# Fitting a nanobody to a polymer-forming cytoskeletal protein

The surface this nanobody covers is built from short strands and loops, with a row of methionines running between asparagines on one side and glycines and aspartates on the other. It belongs to a polymer-forming cytoskeletal protein from Sphingomonas, and the sequence shown may be just one domain.

Target: MQVVRGNVEGPITLEADTVLRGNVMGDVTVRPGCRLELRGNVMGDVVLEGNATARIKGNLMGDVVQAR

Starting nanobody: EVQLLESGGGLVQAGDSLRLSCAASGRTDSLYPMGWFRQAPGKEREFVAAIKWIGGTTYYADSVKGRFTISRDNAKNTVYLQMNSLKPEDTAIYYCAALTKEYDVDSGTSLSSVYWGQGTQVTVSS

Backbone model:
Amino acid sequence: MQVVRGNVEGPITLEADTVLRGNVMGDVTVRPGCRLELRGNVMGDVVLEGNATARIKGNLMGDVVQAR
Amino acid sequence: EVQLLESGGGLVQAGDSLRLSCAASGRTDSLYPMGWFRQAPGKEREFVAAIKWIGGTTYYADSVKGRFTISRDNAKNTVYLQMNSLKPEDTAIYYCAALTKEYDVDSGTSLSSVYWGQGTQVTVSS
């Protein structure tokens, strides 16, 4: 389990189960098998790959999108 | 490219109201959400409010709920932030932000870009 804090100025790809508490100014991609708990703020989309999941408890300005 | 122009900042006293505006120009046909962030001296930039183009859903940071209202004028590609009951803690540079989406033929995926305005100073004195 990792925790992401602070500002990320661009897209990020999450390769582990993550609690996101900071701000991401771009898309957040979640790799297969990983779970995102969004408590912070995401400017772009949350992109789920494979069986990735997300819980949106913070603010998502884009959408949750399933990648193929 | 999208250009964002903020206006409406200033020096006010606690309890006063201000209305910020952010006009988007350029390639605005791919606009997605727009919103406001702020940065006080010595602090990290923090989220304030956002509004989605589709549906018009609004989002607010807990610290501003009930005091700030985000809205938009679709015809003018402009978002507004009505700030009521201002407190000294609201003192910051307020930045407008916008996301765009573009389809990338080479990769077959959507690409997003984030644009920021230059910022407008809001100072709330006690």

All structures and outcomes here come from computer prediction, and none has been checked by experiment. Residues are numbered sequentially along each chain, without an antibody numbering scheme.

In the starting model, the binder's P33, F47 and A50 rest against target M61, its L99 against M43, and its V114 and W116 against M25. Binder Y32, K52 and K101 reach the target's aspartates. Each trial edits the working design, the best so far, and is compared with it.

## Trial 1: K52R and L99F

Combining K52R in CDR2 with L99F in CDR3 gives a comparable predicted binder. R52 keeps the lysine's salt bridge to target D63 and hydrogen bond to the G62 backbone, and also bonds to the M61 backbone. F99 spreads beyond the leucine's partner, target M43, onto G26 and G44. The extra contacts bring no net gain, and neither edit is kept.

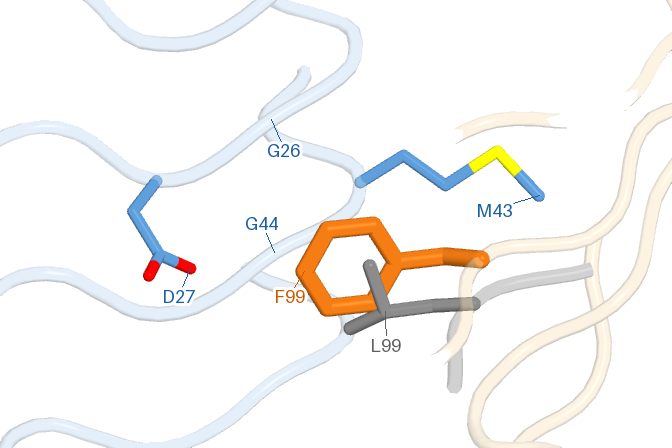
L99F near target G26, D27, M43 and G44, with the old side chain gray, the new one orange and target residues blue. Here and below, any dashes link polar atoms that lie close in one sampled model; the text goes by what most predictions agree on, which may be fewer bonds.

## Trial 2: L99Y

With L99Y alone, the design is neither a better nor a poorer predicted binder. The tyrosine ring covers target G26, M43 and G44, and the residue forms a hydrogen bond to D27 that leucine's side chain cannot offer. Meanwhile, binder Y32 loses its contacts with target D45, G62 and D63, so gain and loss may cancel. L99 stays.

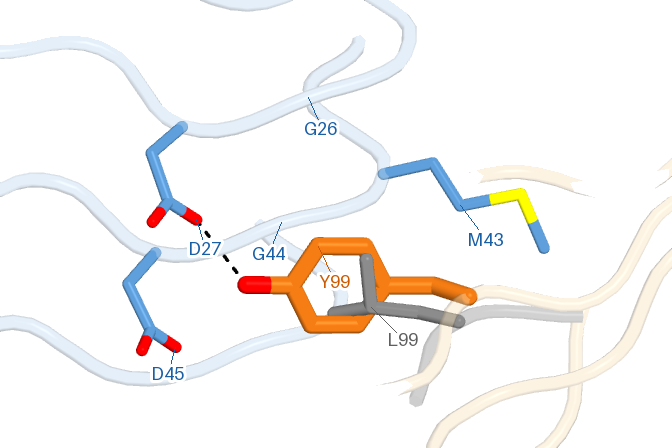
L99Y beside target G26, D27, M43, G44 and D45.

## Trial 3: T109R

T109R, in CDR3, leaves predicted binding about where it was. Neither threonine nor arginine makes lasting contact with the target. A positive charge might suit an aspartate-bearing surface, but this one finds no partner, and the edit is dropped.

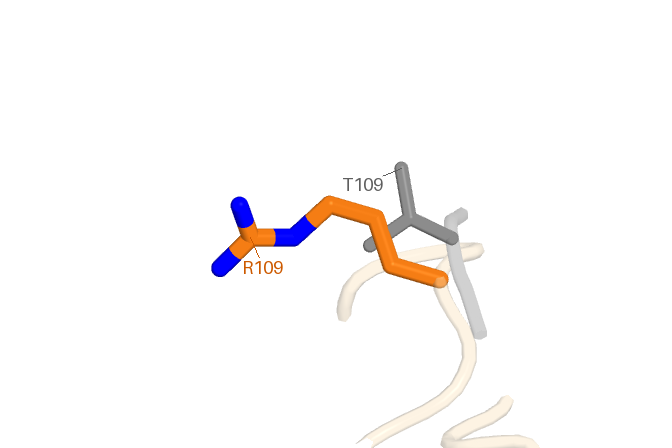
T109R, with no target residue near enough to be drawn.

## Trial 4: S112T

The CDR3 edit S112T yields an equivalent predicted binder. Serine only grazes target D27, whereas threonine forms a hydrogen bond with it. An exposed polar bond competes with water, which may be why it adds so little. The working design keeps S112.

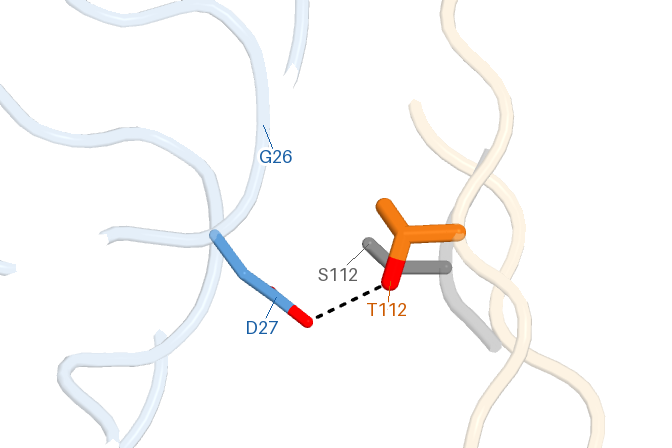
S112T next to target G26 and D27.

## Trial 5: K52Y

K52Y makes a poorer predicted binder and is discarded. The lysine pairs with target D63 and bonds to the G62 backbone, while the tyrosine variant cannot be placed reliably on the target. Its contacts are therefore unknown, but a stiff, neutral ring is plausibly a poor substitute for a flexible positive chain beside an aspartate.

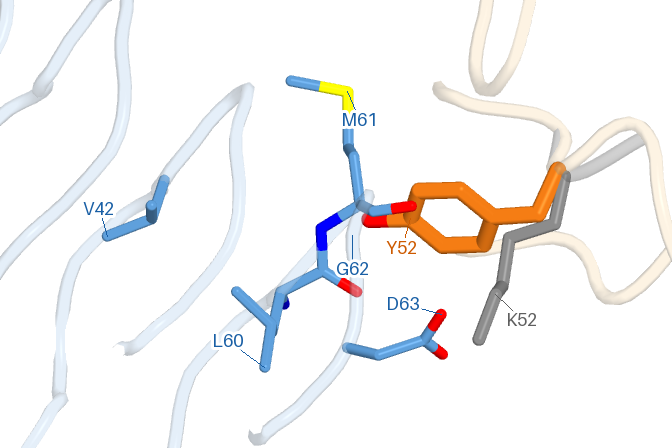
K52Y, laid onto the earlier design's pose, near target L60, M61, G62 and D63.

## Trial 6: K101I

The variant with K101I in CDR3 is a poorer predicted binder. K101 forms salt bridges with target D27 and D45, which a short, nonpolar isoleucine cannot do. The modelled binding position becomes uncertain, suggesting that this lysine helps anchor the nanobody. K101 remains.

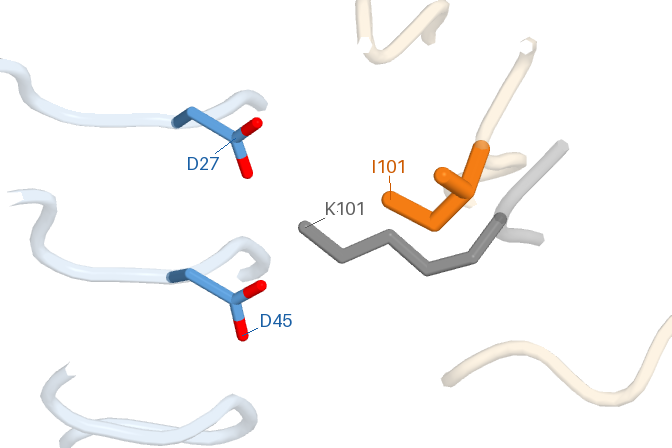
K101I with target D27 and D45.

## Trial 7: D29S

After D29S in CDR1, predicted binding is essentially unchanged. Neither side chain engages the target consistently, so removing this negative charge probably relieves no important repulsion. The edit is not retained.

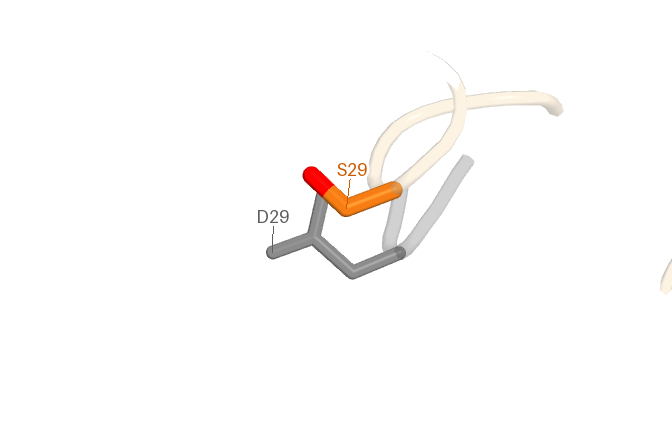
D29S, shown without target residues because none lies close enough.

## Trial 8: Y32D

Y32D, also in CDR1, produces a similar predicted binder. The tyrosine hydrogen-bonds to target D45 and D63 and lies against G62, while the aspartate keeps none of these contacts. Binder K101 also loses its salt bridge to D27, but framework R45 gains one with target E9. That gain may compensate, or the tyrosine may contribute less than its contacts suggest. Y32 stays.

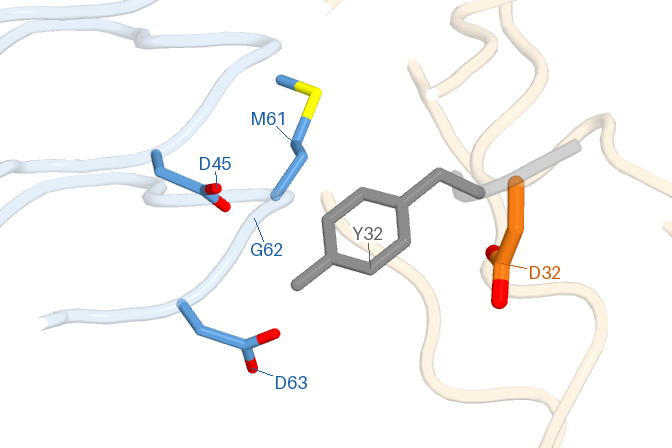
Y32D near target D45, M61, G62 and D63.

## Trial 9: Y59Q

Predicted binding holds level with Y59Q in CDR2. Glutamine preserves the tyrosine's hydrogen bond to the backbone of target L60 and settles against target N59 and L60. An aromatic ring seems dispensable here when that bond survives, but the edit offers no advantage and is set aside.

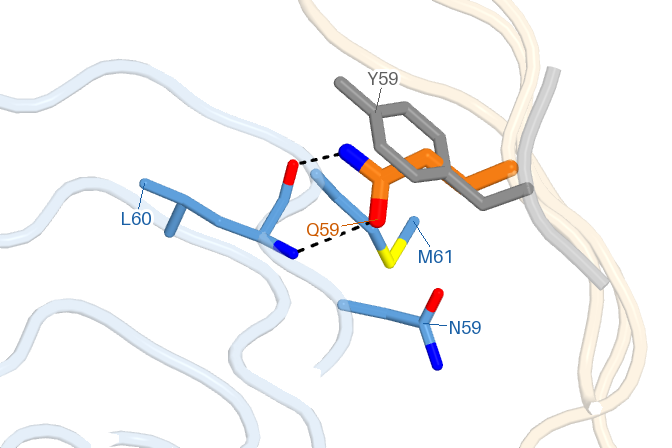
Binder edit Y59Q beside target N59, L60 and M61.

## Trial 10: A97W

A97W, at the start of CDR3, gives a predicted binder on a par with the working design. Alanine just brushes target M43, whereas tryptophan presses against M43 and M61. Flexible methionines accommodate rings well, but binder Y32 loses its bond to D45 and F47 leaves target N59, perhaps offsetting the gain. A97 is kept.

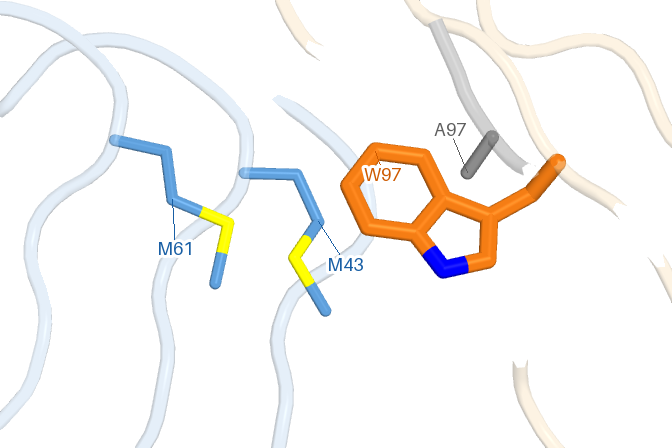
A97W with target M43 and M61.

## Trial 11: V114T

The CDR3 edit V114T makes no appreciable difference to predicted binding. Threonine, shaped much like valine, maintains the contact with target M25 and adds a hydrogen bond to its backbone. That bond may merely repay the cost of burying a hydroxyl. The starting sequence remains the working design.

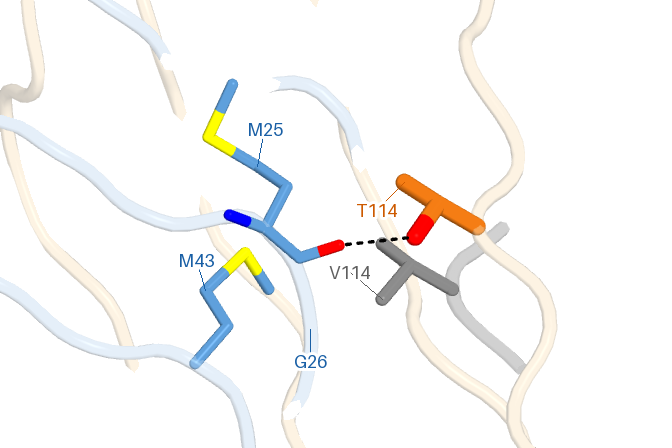
V114T near target M25, G26 and M43.

## Trial 12: Y32R and P33V

The design carrying the CDR1 edits Y32R and P33V is a better predicted binder, and it becomes the working design. R32 gives up the tyrosine's hydrogen bonds and only skims target D63, while V33 lies against M61 as proline did. These contacts do not explain the gain. Arginine may favor the acidic surroundings, and replacing proline may relax the loop, but neither edit can be credited separately.

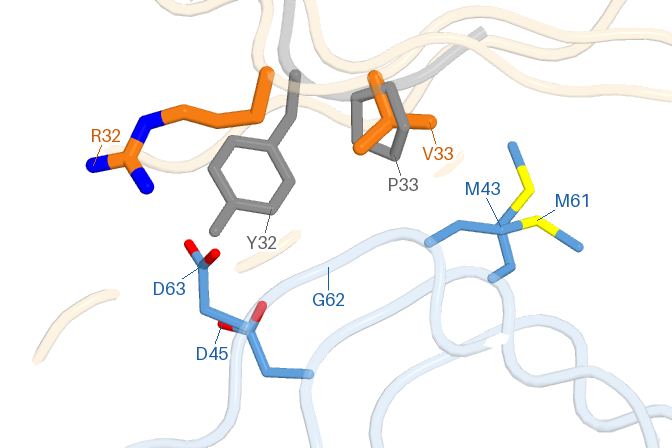
Y32R and P33V near target M43, D45, M61, G62 and D63.

## Trial 13: S107T

Adding S107T in CDR3 leaves an equally good predicted binder. Both serine and threonine stay largely clear of the target, so the extra methyl group apparently has nothing to engage. The edit is not carried forward.

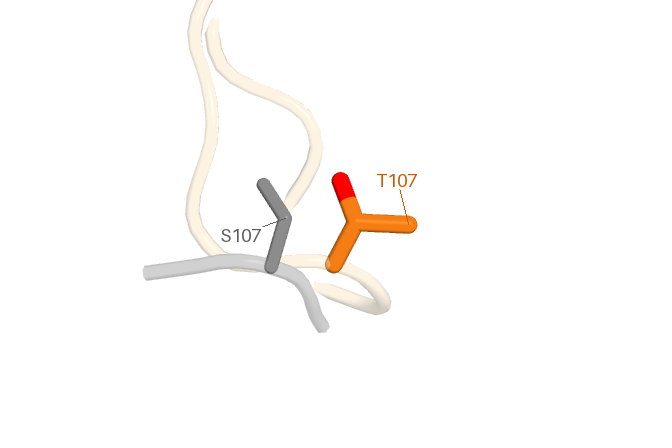
S107T, with no target residue within drawing range.

## Trial 14: K52R

K52R, now made alone, gives a far better predicted binder and joins the working design. Before the edit, K52 has only its salt bridge to target D63. Arginine retains that pairing and adds hydrogen bonds to the backbone of M61 and G62, probably because its broad guanidinium group can serve several acceptors at once.

The same contacts brought no net benefit in trial 1. The difference could lie in the new CDR1 residues or in the absence of L99F.

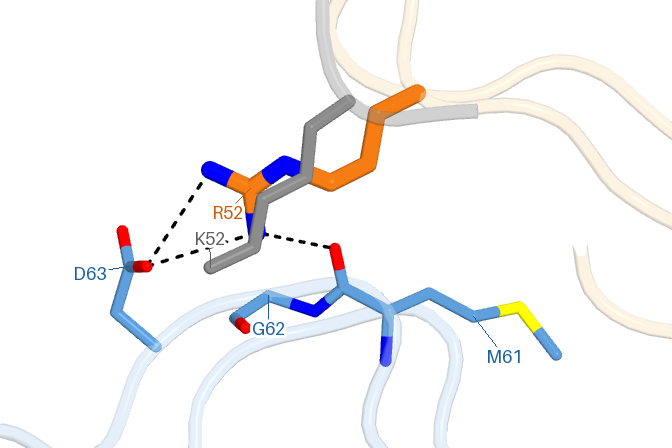
K52R with target M61, G62 and D63.

## Trial 15: L99Y

Returning to L99Y produces a better predicted binder, and the edit is kept. Where leucine meets only target M43, tyrosine lies against D27, M43 and G44 and hydrogen-bonds to D27 and to both the side chain and backbone of D45. A ring tipped with a hydroxyl suits this border between methionine and aspartates.

In trial 2, this edit made no bond to D45 and came with the loss of Y32's contacts. The intervening edits may now let the tyrosine sit more favorably.

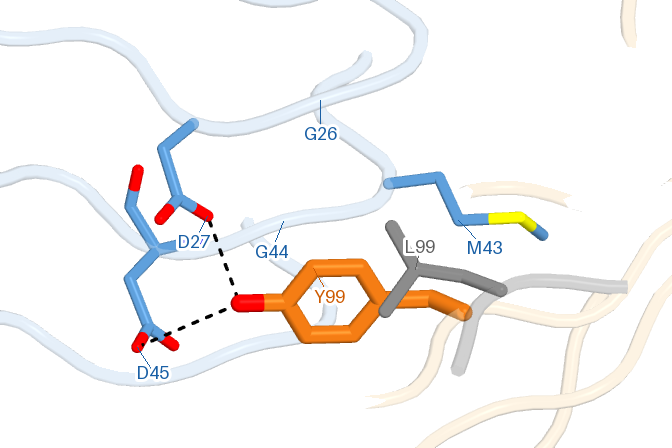
L99Y among target G26, D27, M43, G44 and D45.

## Trial 16: Y59E and V114A

With Y59E and V114A together, the design is a far poorer predicted binder, and both edits are rejected. E59 still touches target N59 and M61 but loses L60, including the backbone hydrogen bond. Unlike tyrosine or glutamine, a charged glutamate side chain cannot donate such a bond. A114 still meets target M25, with less surface to offer.

Elsewhere, binder R45 loses its backbone bond with target N7, F47 leaves M61, and A97 leaves M43, although F37 gains contact with N23 and Y99 with G26. This suggests a wider shift, for which either edit or both could be responsible.

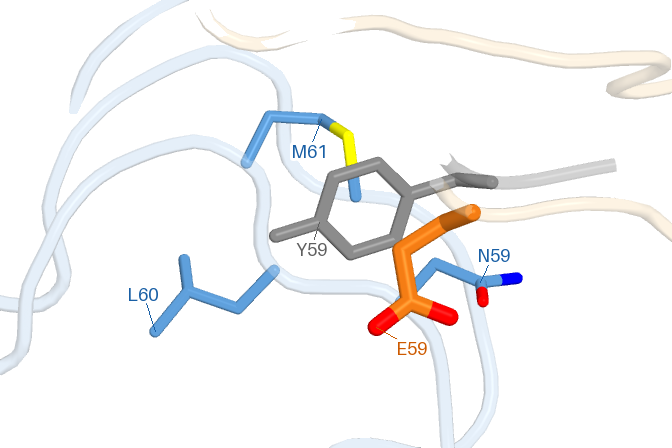
Binder edit Y59E near target N59, L60 and M61.

## Trial 17: V33I

V33I in CDR1 results in a comparable predicted binder. Isoleucine touches target M43 and M61, as valine does in the working design, while binder Y99 loses a hydrogen bond to D45. The additional carbon finds no new partner, and V33 stays.

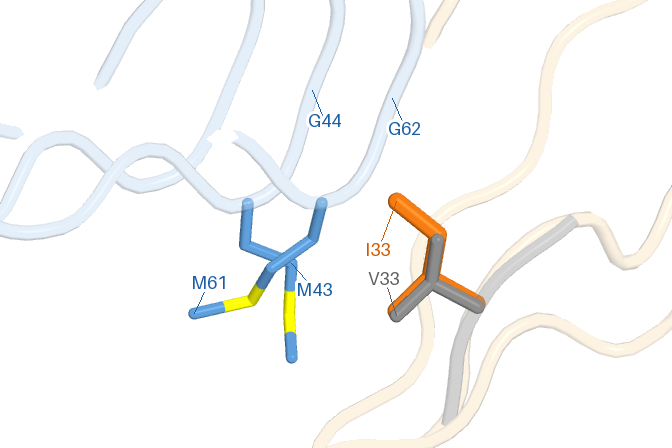
V33I beside target M43, G44, M61 and G62.

## What the target wants from a binder

The best design carries Y32R, P33V, K52R and L99Y. It is a far better predicted binder than the starting nanobody, and its interface is modelled with confidence.

Final nanobody: EVQLLESGGGLVQAGDSLRLSCAASGRTDSLRVMGWFRQAPGKEREFVAAIRWIGGTTYYADSVKGRFTISRDNAKNTVYLQMNSLKPEDTAIYYCAAYTKEYDVDSGTSLSSVYWGQGTQVTVSS

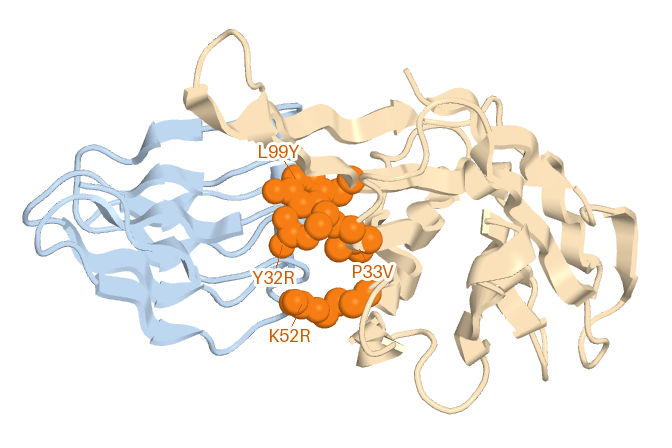
The final complex, with the target pale blue, the binder pale orange and side chains that differ from the start as orange spheres.

The predictions favor positive side chains facing the target's aspartates. Binder K101 pairs with D27 and D45, and R52 pairs with D63 while bonding to the adjacent backbone. In the final model R32 also bridges D45 and D63, though its own contribution is not isolated. Tyrosine at binder position 99 links this acidic edge to target M43, with a benefit that appears only after the CDR1 and CDR2 edits.

The methionine row is covered by nonpolar surface. Binder V33, F47, A50 and Y59 surround M61; V33, F37 and A97 meet M43; and F37, V114 and W116 cover M25. Extra bulk at binder position 33 or 97 brings no predicted gain. At position 59, tyrosine and glutamine both maintain a hydrogen bond to the target's L60 backbone.

The predictions argue against replacing the positive charge at binder position 52 or 101 with a neutral ring or a nonpolar chain, and against combining glutamate at 59 with alanine at 114. They show no reward for the edits at 29, 107 and 109, which make no lasting contact with the target. They favor positive charges that reach the aspartates, together with a close nonpolar fit over the methionines.